# Reading a minibinder's interface with LexA

The starting design is a 75-residue minibinder that lies against the LexA repressor, pairing two of its own strands with strands of that target.

Target sequence: MTEPVEGRQRQILEFLRTHARQYSYPPTVREIGHAVGLSSSSTVQNHLNALETKGLIRRDPTKSRTVEVVGDAVMEAPVASNVLRLPLVGRVAAGTPLLAEQNVEDHITVGPEIAGGDDAYALTVHGDSMIGAGINDGDIVLVRPRHDAPADGTIVVARIENETTGEAEVTVKRFFRESDRIRLQPENPSLEPIYARDLAIEGVVTAVIRVIG

Starting binder: SDDDYERIYVIIKRTGNTVEYYSADTRDPDDPRLYAIFDNGELFPVRIGDVYFAPPKRFKVTPDKPLLIEIIIIL

Backbone model:
């Protein structure tokens, strides 16, 4: 006769620990039942209630796949082999390369499907010039480096001269080629375009990341 | 504008030393959600729908304030 601690509840707990080492998601109640030889969902639920009362698991019974072991319930992250750790540029110090160490404030990790290349970077948006494109102050944009002219309407990171300081600044705008000039178009009806004969394109914006709640 | 955007929503919750990720924009109701990943000082990248993502450290996650994050892919 096993002690009350060893029966089905121990088997369930061992399965949950093993599952957490192999998968990044918890099992269903049905999968738990199958693993320990119980065909009745109500019987499995009763064991889970007992384990939860003992503080050995936590769960949300209104949702599938929420049963977790407390204490050593750390599920190991599945790490995709090709994720990229991108530098996050805040404000760009005048006269410095965009990716100079003093400009990098943090890093952000993304998969290749949104990074656009292993040389991508991220930039914090300052100001409201692109609100019409859904890019707000404080957003992070992901940038694929590019220095040649893109298609018209492309959202770019460009260097322009600040009229007040005379120093080059980095800006996010839509790019348009006109017959004898470039137009950098804000997506904000309160702001005027910037016109230049030449300018430095730093890259194209491929994604936006923001906290909304 | 005529941009073609894909939007992904992520809820990040902290419970003690455990950080949980929930996709609010999953396209498969039977697909599992990524849970419970933590590293001292950095979150591991996790699969959120079809993308891998870990936020920067300045996106602080506290027990009292889950984060809702929007990821917009410009197609």
């Amino acid at each position: 006769m096993t002690e009350p601690v060893e029966g089905r509840q121990r088997q369930i707990l061992e399965f949950l620990r093993t599952h957490a080492r192999q998968y990044s998601y918890p099992p269903t109640v049905r999968e738990i039942g199958h693993a320990v030889g119980l065909s009745s969902s109500s019987t499995v639920q009763n064991h889970l209630n007992a384990l939860e009362t003992k503080g050995l698991i936590r769960r949300d019974p209104t949702k599938s796949r929420t049963v977790e072991v407390v204490g050593d319930a750390v599920m190991e992250a599945p790490v995709a082999s090709n994720v990229l750790r991108l530098p996050l540029v805040g404000r760009v110090a005048a006269g410095t390369p965009l990716l100079a160490e003093q400009n990098v404030e943090d890093h952000i990790t993304v998969g290749p499907e949104i990074a656009g290349g292993d040389d991508a970077y991220a930039l914090t948006v300052h100001g409201d010039s692109m609100i019409g494109a859904g890019i707000n102050d404080g957003d992070i944009v992901l940038v694929r480096p590019r220095h040649d002219a893109p298609a018209d309407g492309t959202i770019v990171v460009a260097r322009i001269e600040n009229e007040t300081t005379g120093e080059a600044e980095v800006t996010v705008k839509r790019f348009f080629r006109e017959s004898d000039r470039i137009r950098l178009q804000p997506e904000n009806p309160s702001l005027e375009p910037i016109y230049a004969r030449d300018l430095a394109i730093e890259g194209v914006v491929t994604a936006v990341i923001r906290v909304i709640g | 504008s005529d941009d073609d955007y894909e939007r992904i929503y992520v809820i990040i919750k902290r419970t003690g030393n455990t950080v949980e990720y929930y996709s609010a924009d999953t396209r498969d109701p039977d697909d599992p959600r990524l849970y419970a990943i933590f590293d001292n000082g950095e979150l591991f990248p996790v699969r959120i729908g079809d993308v891998y993502f870990a936020p920067p450290k300045r996106f602080k996650v506290t027990p009292d304030k889950p984060l809702l994050i929007e990821i917009i892919i410009i197609l």

Binder residues 51–54 run beside LexA T109–G111, and binder residues 68–74 pair with LexA T206–G213. Between these stretches, the binder's 56–59 loop rests against LexA D106, I108 and I140. All structures and outcomes here are computed predictions, untested by experiment. Each variant is built from and compared with the reference, the best design so far, and mutations always belong to the binder.

## 1. P56Y/L68N/E70V

Consider P56Y/L68N/E70V. Binder P56 nestles among LexA L88, D106, I108 and I140, while L68 lies against LexA I212 and G213, and E70 forms a salt bridge with LexA R210. Do the mutations raise, lower, or preserve predicted binding?

They lower it sharply, leaving no reliable pose. Lost packing or charge pairing may contribute, but the three effects cannot be separated.

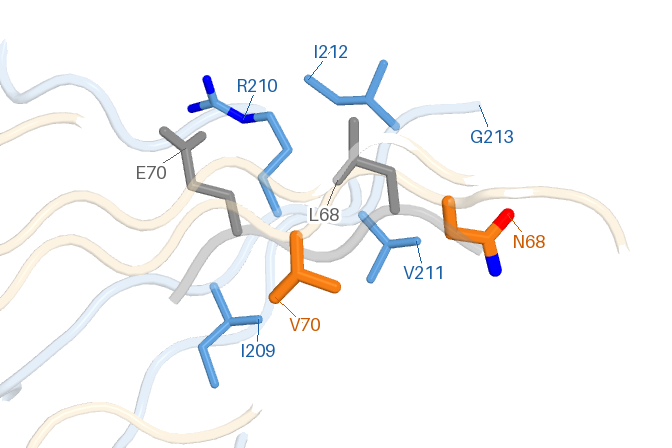
E70V and L68N beside LexA I209–G213, with old side chains gray, new ones orange and target residues blue. These views use one predicted model apiece and draw its polar contacts as dashes; only those that persist from model to model count as bonds in the text.

## 2. P32F

Binder P32 sits in a loop without lasting target contact. Is P32F predicted to be the better binder?

No, it is comparable, and the reference stays. The pose shifts, but the aromatic ring finds no steady partner.

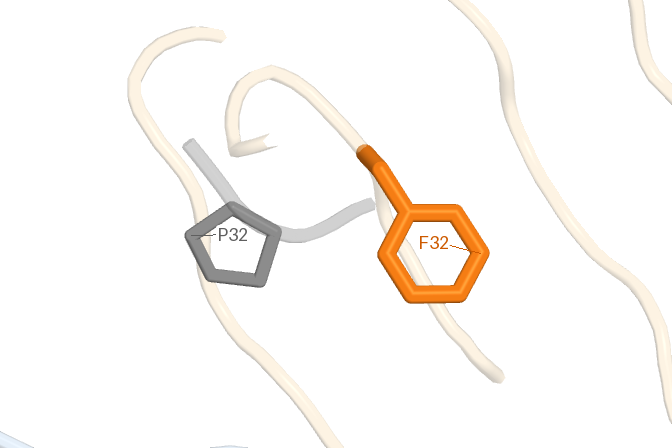
P32F, with the old binder laid onto the new pose and no target residue near enough to draw.

## 3. Y35V

Binder Y35, in the third strand, has no consistent contact with LexA. Is predicted binding enhanced by Y35V?

Yes, greatly, and this variant becomes the reference. Valine makes no steady contact either, but the pose adjusts and binder L75 gains a backbone hydrogen bond with LexA T206. Valine suits strands, so the benefit may come indirectly through the binder's shape.

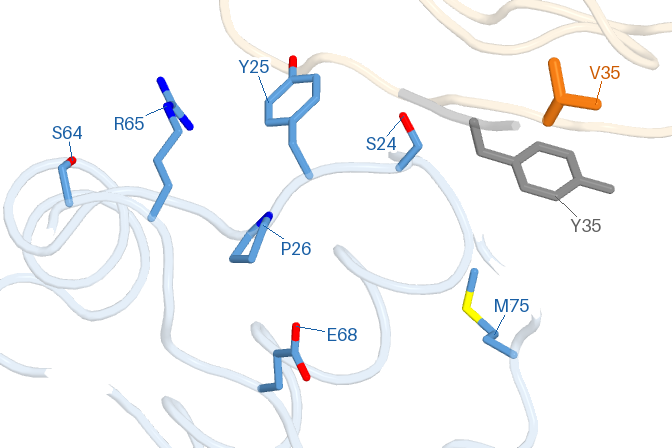
Y35V with LexA S24, Y25, R65 and nearby residues.

## 4. P56W

Binder P56 now rests on LexA L88, D106 and I108. Can P56W be regarded as beneficial for engaging the target?

No, it is predicted to be highly detrimental. Tryptophan reaches LexA I108, I140 and I209, but the binder moves, and its Y9, P45 and F53 each lose a contact. The large ring probably cannot fit without displacing its neighbours.

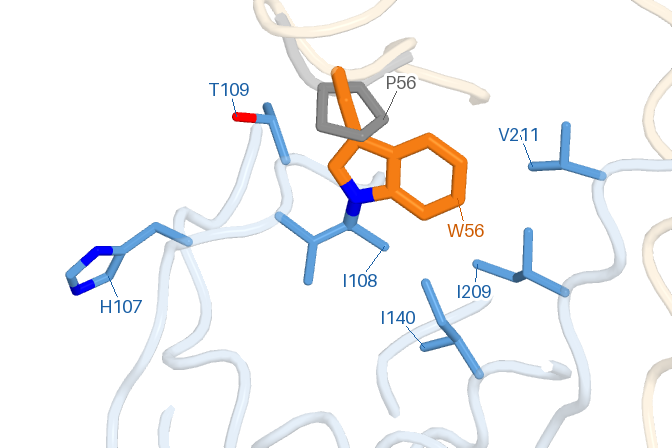
P56W near LexA I108, I140 and I209, with the old binder laid onto the new pose.

## 5. F38W/P45M/E70R

Consider F38W/P45M/E70R. Binder F38 has no steady partner, P45 touches LexA V83 and T109, and E70 pairs with LexA R210. Does predicted binding rise, fall, or hold?

It falls steeply, and the binder cannot be placed with confidence. Arginine facing LexA R210 would turn attraction into repulsion, although the other mutations may also matter.

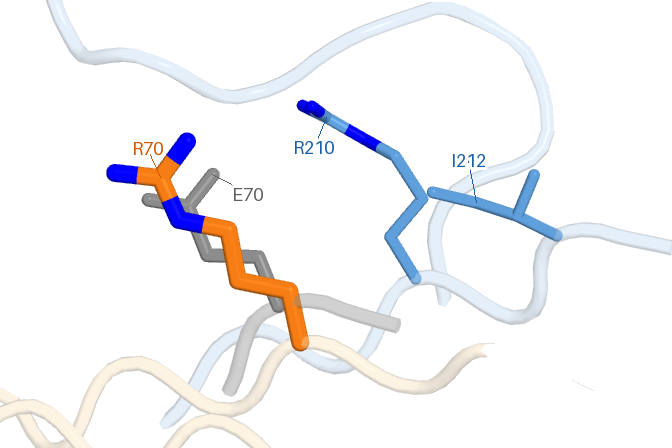
E70R beside LexA R210 and I212.

## 6. K57I

Binder loop residue K57 hydrogen-bonds through its backbone to LexA D106. Is K57I predicted to bind better?

No, far worse. Isoleucine settles instead against LexA V110 and I209, and binder P45 and V51 lose packing. A hydrophobic side chain here may draw the loop away from its polar partner.

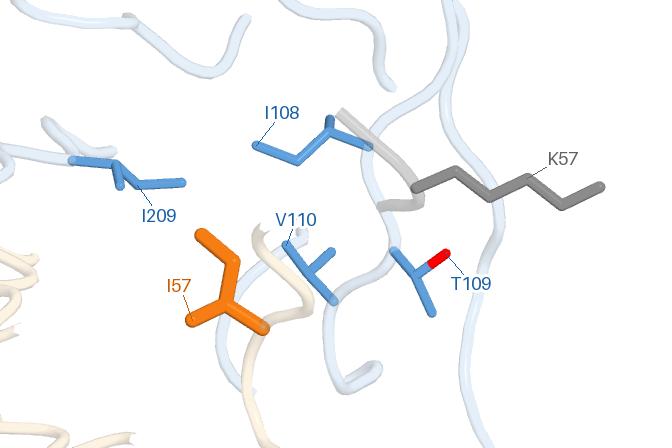
K57I near LexA V110 and I209, with the old binder laid onto the new pose.

## 7. Y52R/F59D/E70P

Binder Y52 covers LexA V79 and V83, F59 covers LexA I140 and V211, and E70 holds LexA R210 by both backbone and charge. Is predicted binding enhanced by Y52R/F59D/E70P?

No, it is greatly diminished, with no dependable pose. Any of the three could be responsible: two put charges against hydrophobic surfaces, and proline lacks the amide hydrogen used in strand pairing.

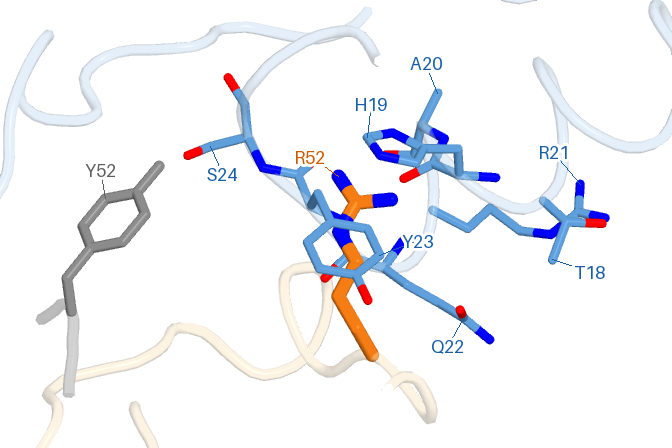
Y52R with LexA T18–S24, the variant laid onto the earlier design's pose.

## 8. L67G

Binder L67, in the sixth strand, leans on LexA V211. Can L67G be regarded as beneficial?

No, the predicted loss is large. Glycine only grazes LexA G213, and the shifted binder loses contacts at Y9 and P45. Removing the side chain probably costs packing and loosens the strand.

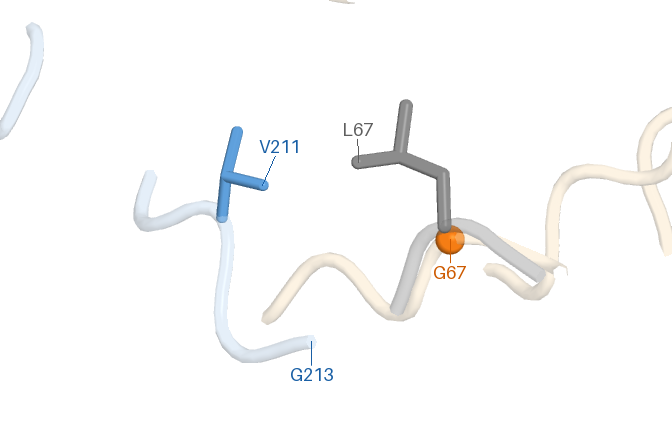
L67G beside LexA V211 and G213.

## 9. L68M

Consider L68M. Binder L68 meets LexA I212 and G213 through both packing and backbone hydrogen bonds. Does the mutation raise, lower, or preserve predicted binding?

It preserves it, and the reference is unchanged. Methionine keeps those contacts, while binder F44 picks up LexA A77. A similarly sized hydrophobic residue seems to serve equally well.

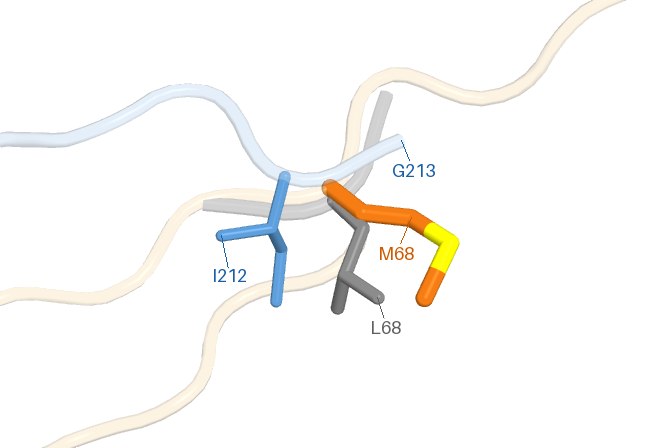
L68M beside LexA I212 and G213, with the old binder laid onto the new pose.

## 10. I74A

Near the binder's end, I74 packs against LexA T206 and pairs with its backbone. Is I74A predicted to be the better binder?

No, much worse. Alanine keeps the backbone bond but loses the packing, and binder L75 loses its own bond to LexA T206 as the pose shifts. Side-chain bulk likely helps keep this strand end seated.

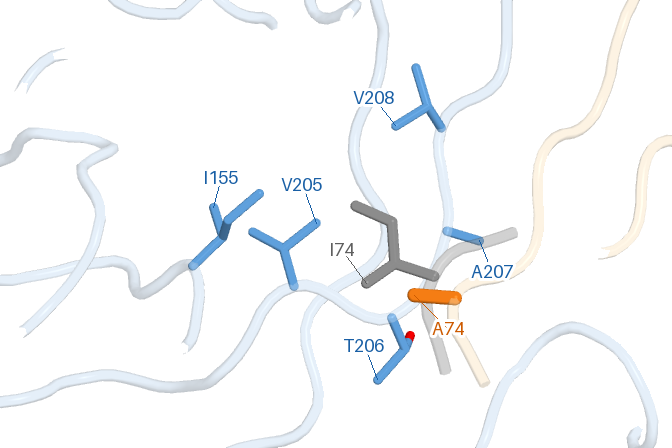
I74A near LexA I155 and V205–V208.

## 11. I72M

Binder I72 lies against LexA V208, with their backbones hydrogen-bonded. Is predicted binding enhanced by I72M?

No, it is essentially unaltered, so isoleucine stays. Methionine retains both interactions. In the shifted pose, binder Y5 and I74 gain contacts while L75 loses one, and these changes may offset each other.

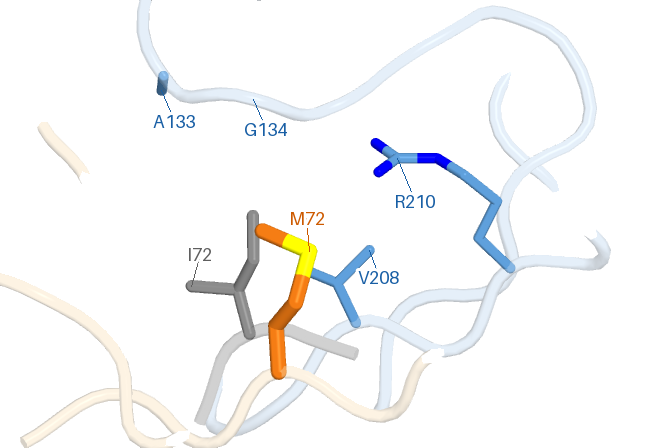
I72M near LexA A133, G134, V208 and R210.

## 12. F44P

Binder F44 occupies a loop and has no steady hold on LexA. Can F44P be regarded as beneficial?

Yes, predicted binding improves, giving a new reference. Proline also lacks a steady contact, but binder R27 gains LexA I212, while binder P56 releases LexA L88 and D106. A stiffer loop may help, though the contacts alone do not explain the gain.

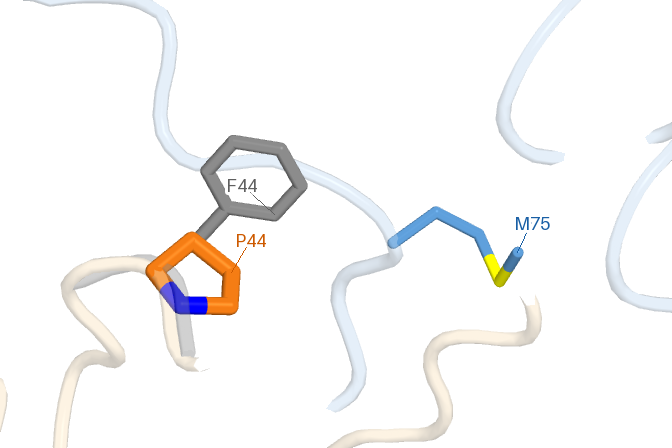
F44P near LexA M75, with the old binder laid onto the new pose.

## 13. P44F/V46H/R47N

Consider P44F/V46H/R47N. Binder P44 and fourth-strand V46 lack steady contacts, and R47 just brushes LexA D72. Does predicted binding rise, fall, or hold?

It falls a long way. The phenylalanine meets LexA Y25 and R65, the histidine engages LexA Y23 and S24, and the asparagine skims that serine. Binder R27, P45 and R58 lose contacts, suggesting that this other patch pulls the binder out of position.

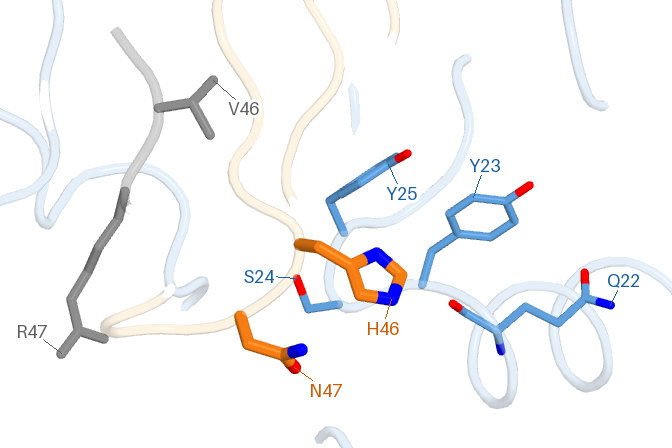
V46H and R47N near LexA Q22–Y25, with the old binder laid onto the new pose.

## 14. P32F

In the current reference, binder P32 lightly touches LexA M1. Is P32F predicted to be better in this setting?

No, it is again comparable and is not kept. Phenylalanine finds no lasting contact, although binder Y5 and I74 gain some. This position appears to contribute little.

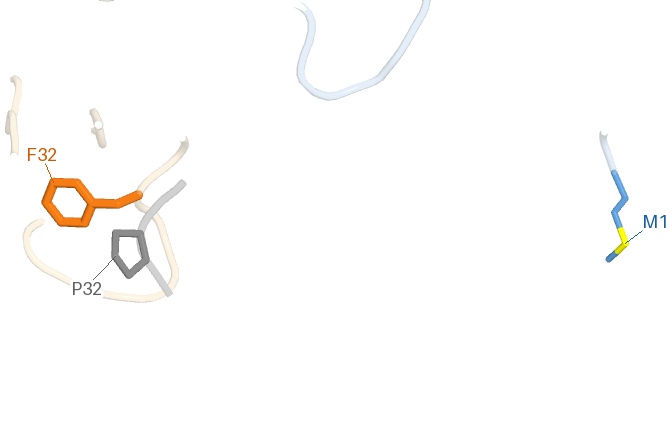
P32F near LexA M1.

## 15. A54Y

Binder A54, in the fifth strand, pairs with the backbone of LexA T109. Is predicted binding enhanced by A54Y?

No, it is strongly diminished. Tyrosine keeps the bond and adds packing against that threonine, but the pose moves and binder R58, F59 and L68 each lose an interaction. A small residue probably lets the surrounding interface settle.

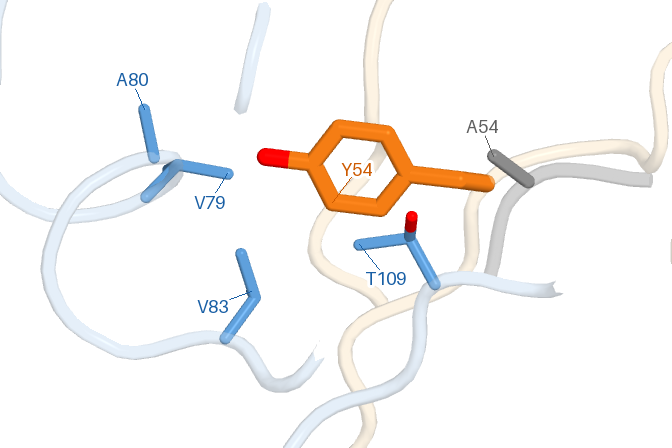
A54Y near LexA V79, A80, V83 and T109.

## 16. P56T

Binder P56 now packs against LexA I108. Can P56T be regarded as beneficial?

No, it is predicted to be very damaging. Threonine keeps that packing and hydrogen-bonds to LexA D106, but binder K57 loses its backbone bond there, and binder F53 leaves LexA I108. Since small and large replacements both fare badly, proline's constraint on the loop is probably what matters.

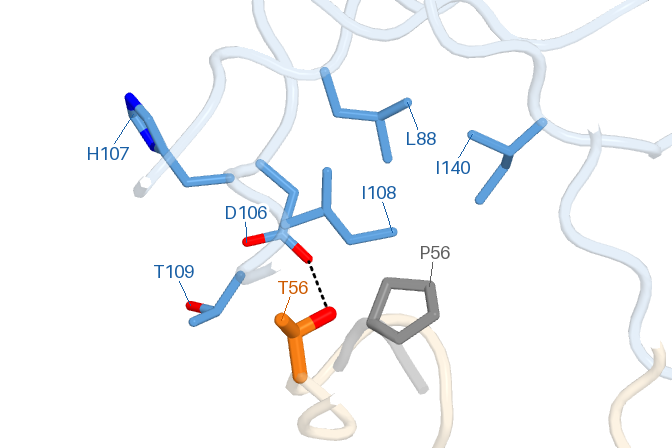
P56T near LexA L88, D106, I108 and I140.

## 17. D50H/R58V/L67T

Consider D50H/R58V/L67T. Binder D50 scarcely reaches LexA E113, R58 forms a salt bridge with LexA E105 and contacts its T124 and I140, and binder L67 rests on LexA V211. Do the mutations raise, lower, or preserve predicted binding?

They raise it, and all three enter the reference. Histidine hydrogen-bonds to LexA E113, and threonine still contacts LexA V211. Valine gives up the salt bridge but packs against LexA D106, keeping the backbone bond there. Replacing an acid near a glutamate may help, but no single mutation can be credited.

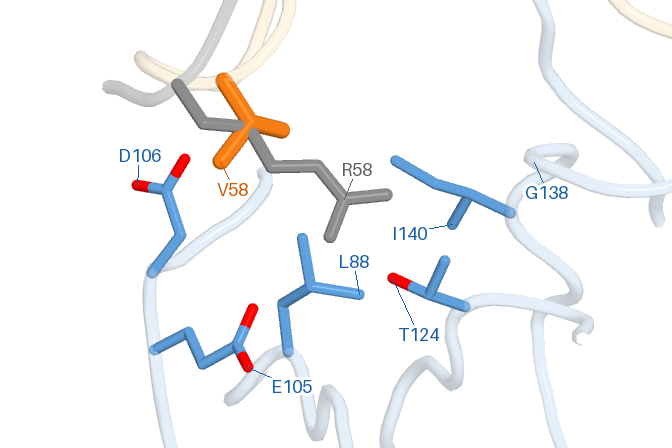
R58V near LexA E105, D106, T124 and I140.

## 18. L34H/Y52M/T67Y

Binder L34 has no steady partner, Y52 covers LexA A80 and V83, and T67 meets LexA V211. Is L34H/Y52M/T67Y predicted to be the better binder?

No, it is worse. Histidine only brushes LexA Y25, methionine keeps LexA V83 but loses A80, and the new tyrosine barely reaches LexA V211 and G213. Thinner packing may outweigh an added backbone bond to LexA E113, though the mutations are not tested apart.

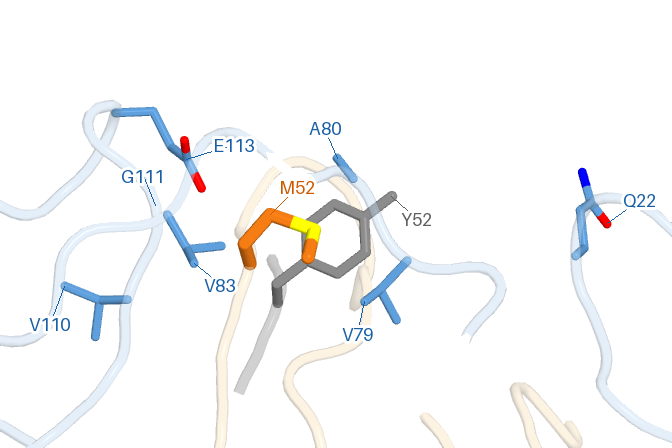
Y52M near LexA A80, V83, G111 and E113.

## What LexA wants from a binder

The best design overall is variant 17, carrying Y35V/F44P/D50H/R58V/L67T. It is predicted to bind far better than the start, with a confidently modelled interface.

Final binder: SDDDYERIYVIIKRTGNTVEYYSADTRDPDDPRLVAIFDNGELPPVRIGHVYFAPPKVFKVTPDKPTLIEIIIIL

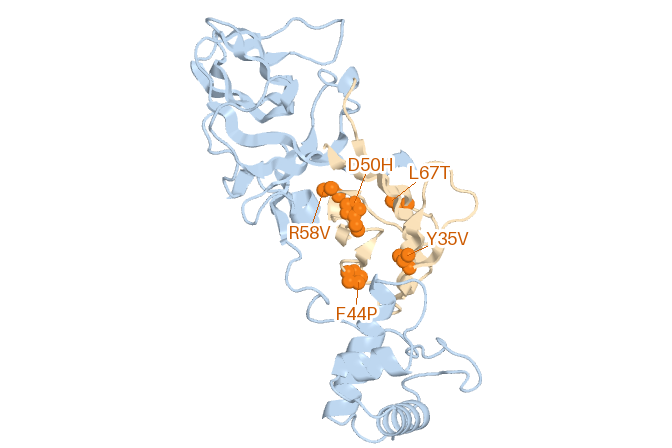
The final complex, with LexA pale blue, the binder pale orange and side chains that differ from the start as orange spheres.

The predictions favor two paired strands backed by hydrophobic packing. Binder L68, E70, I72 and I74 follow LexA's terminal strand. Methionine is tolerated at binder position 68 or 72, but trimming 67 to glycine or 74 to alanine is costly. Binder E70 complements LexA R210, and every variant replacing it fares badly, though always alongside other mutations.

On the binder's other strand, the favored design keeps aromatic Y52 and F53 against nonpolar surface and a small residue at 54. The following loop does best with proline at 56 and lysine rather than isoleucine at 57, while F59 covers LexA I140 and V211. Binder H50, V58 and T67 are supported only as a set, and V35 and P44 help without steady target contact.

The predictions argue against bulky rings at binder positions 54 and 56 and, less directly, against charges facing hydrophobic patches. They also warn that a new contact is worth little if making it unseats the rest of the interface.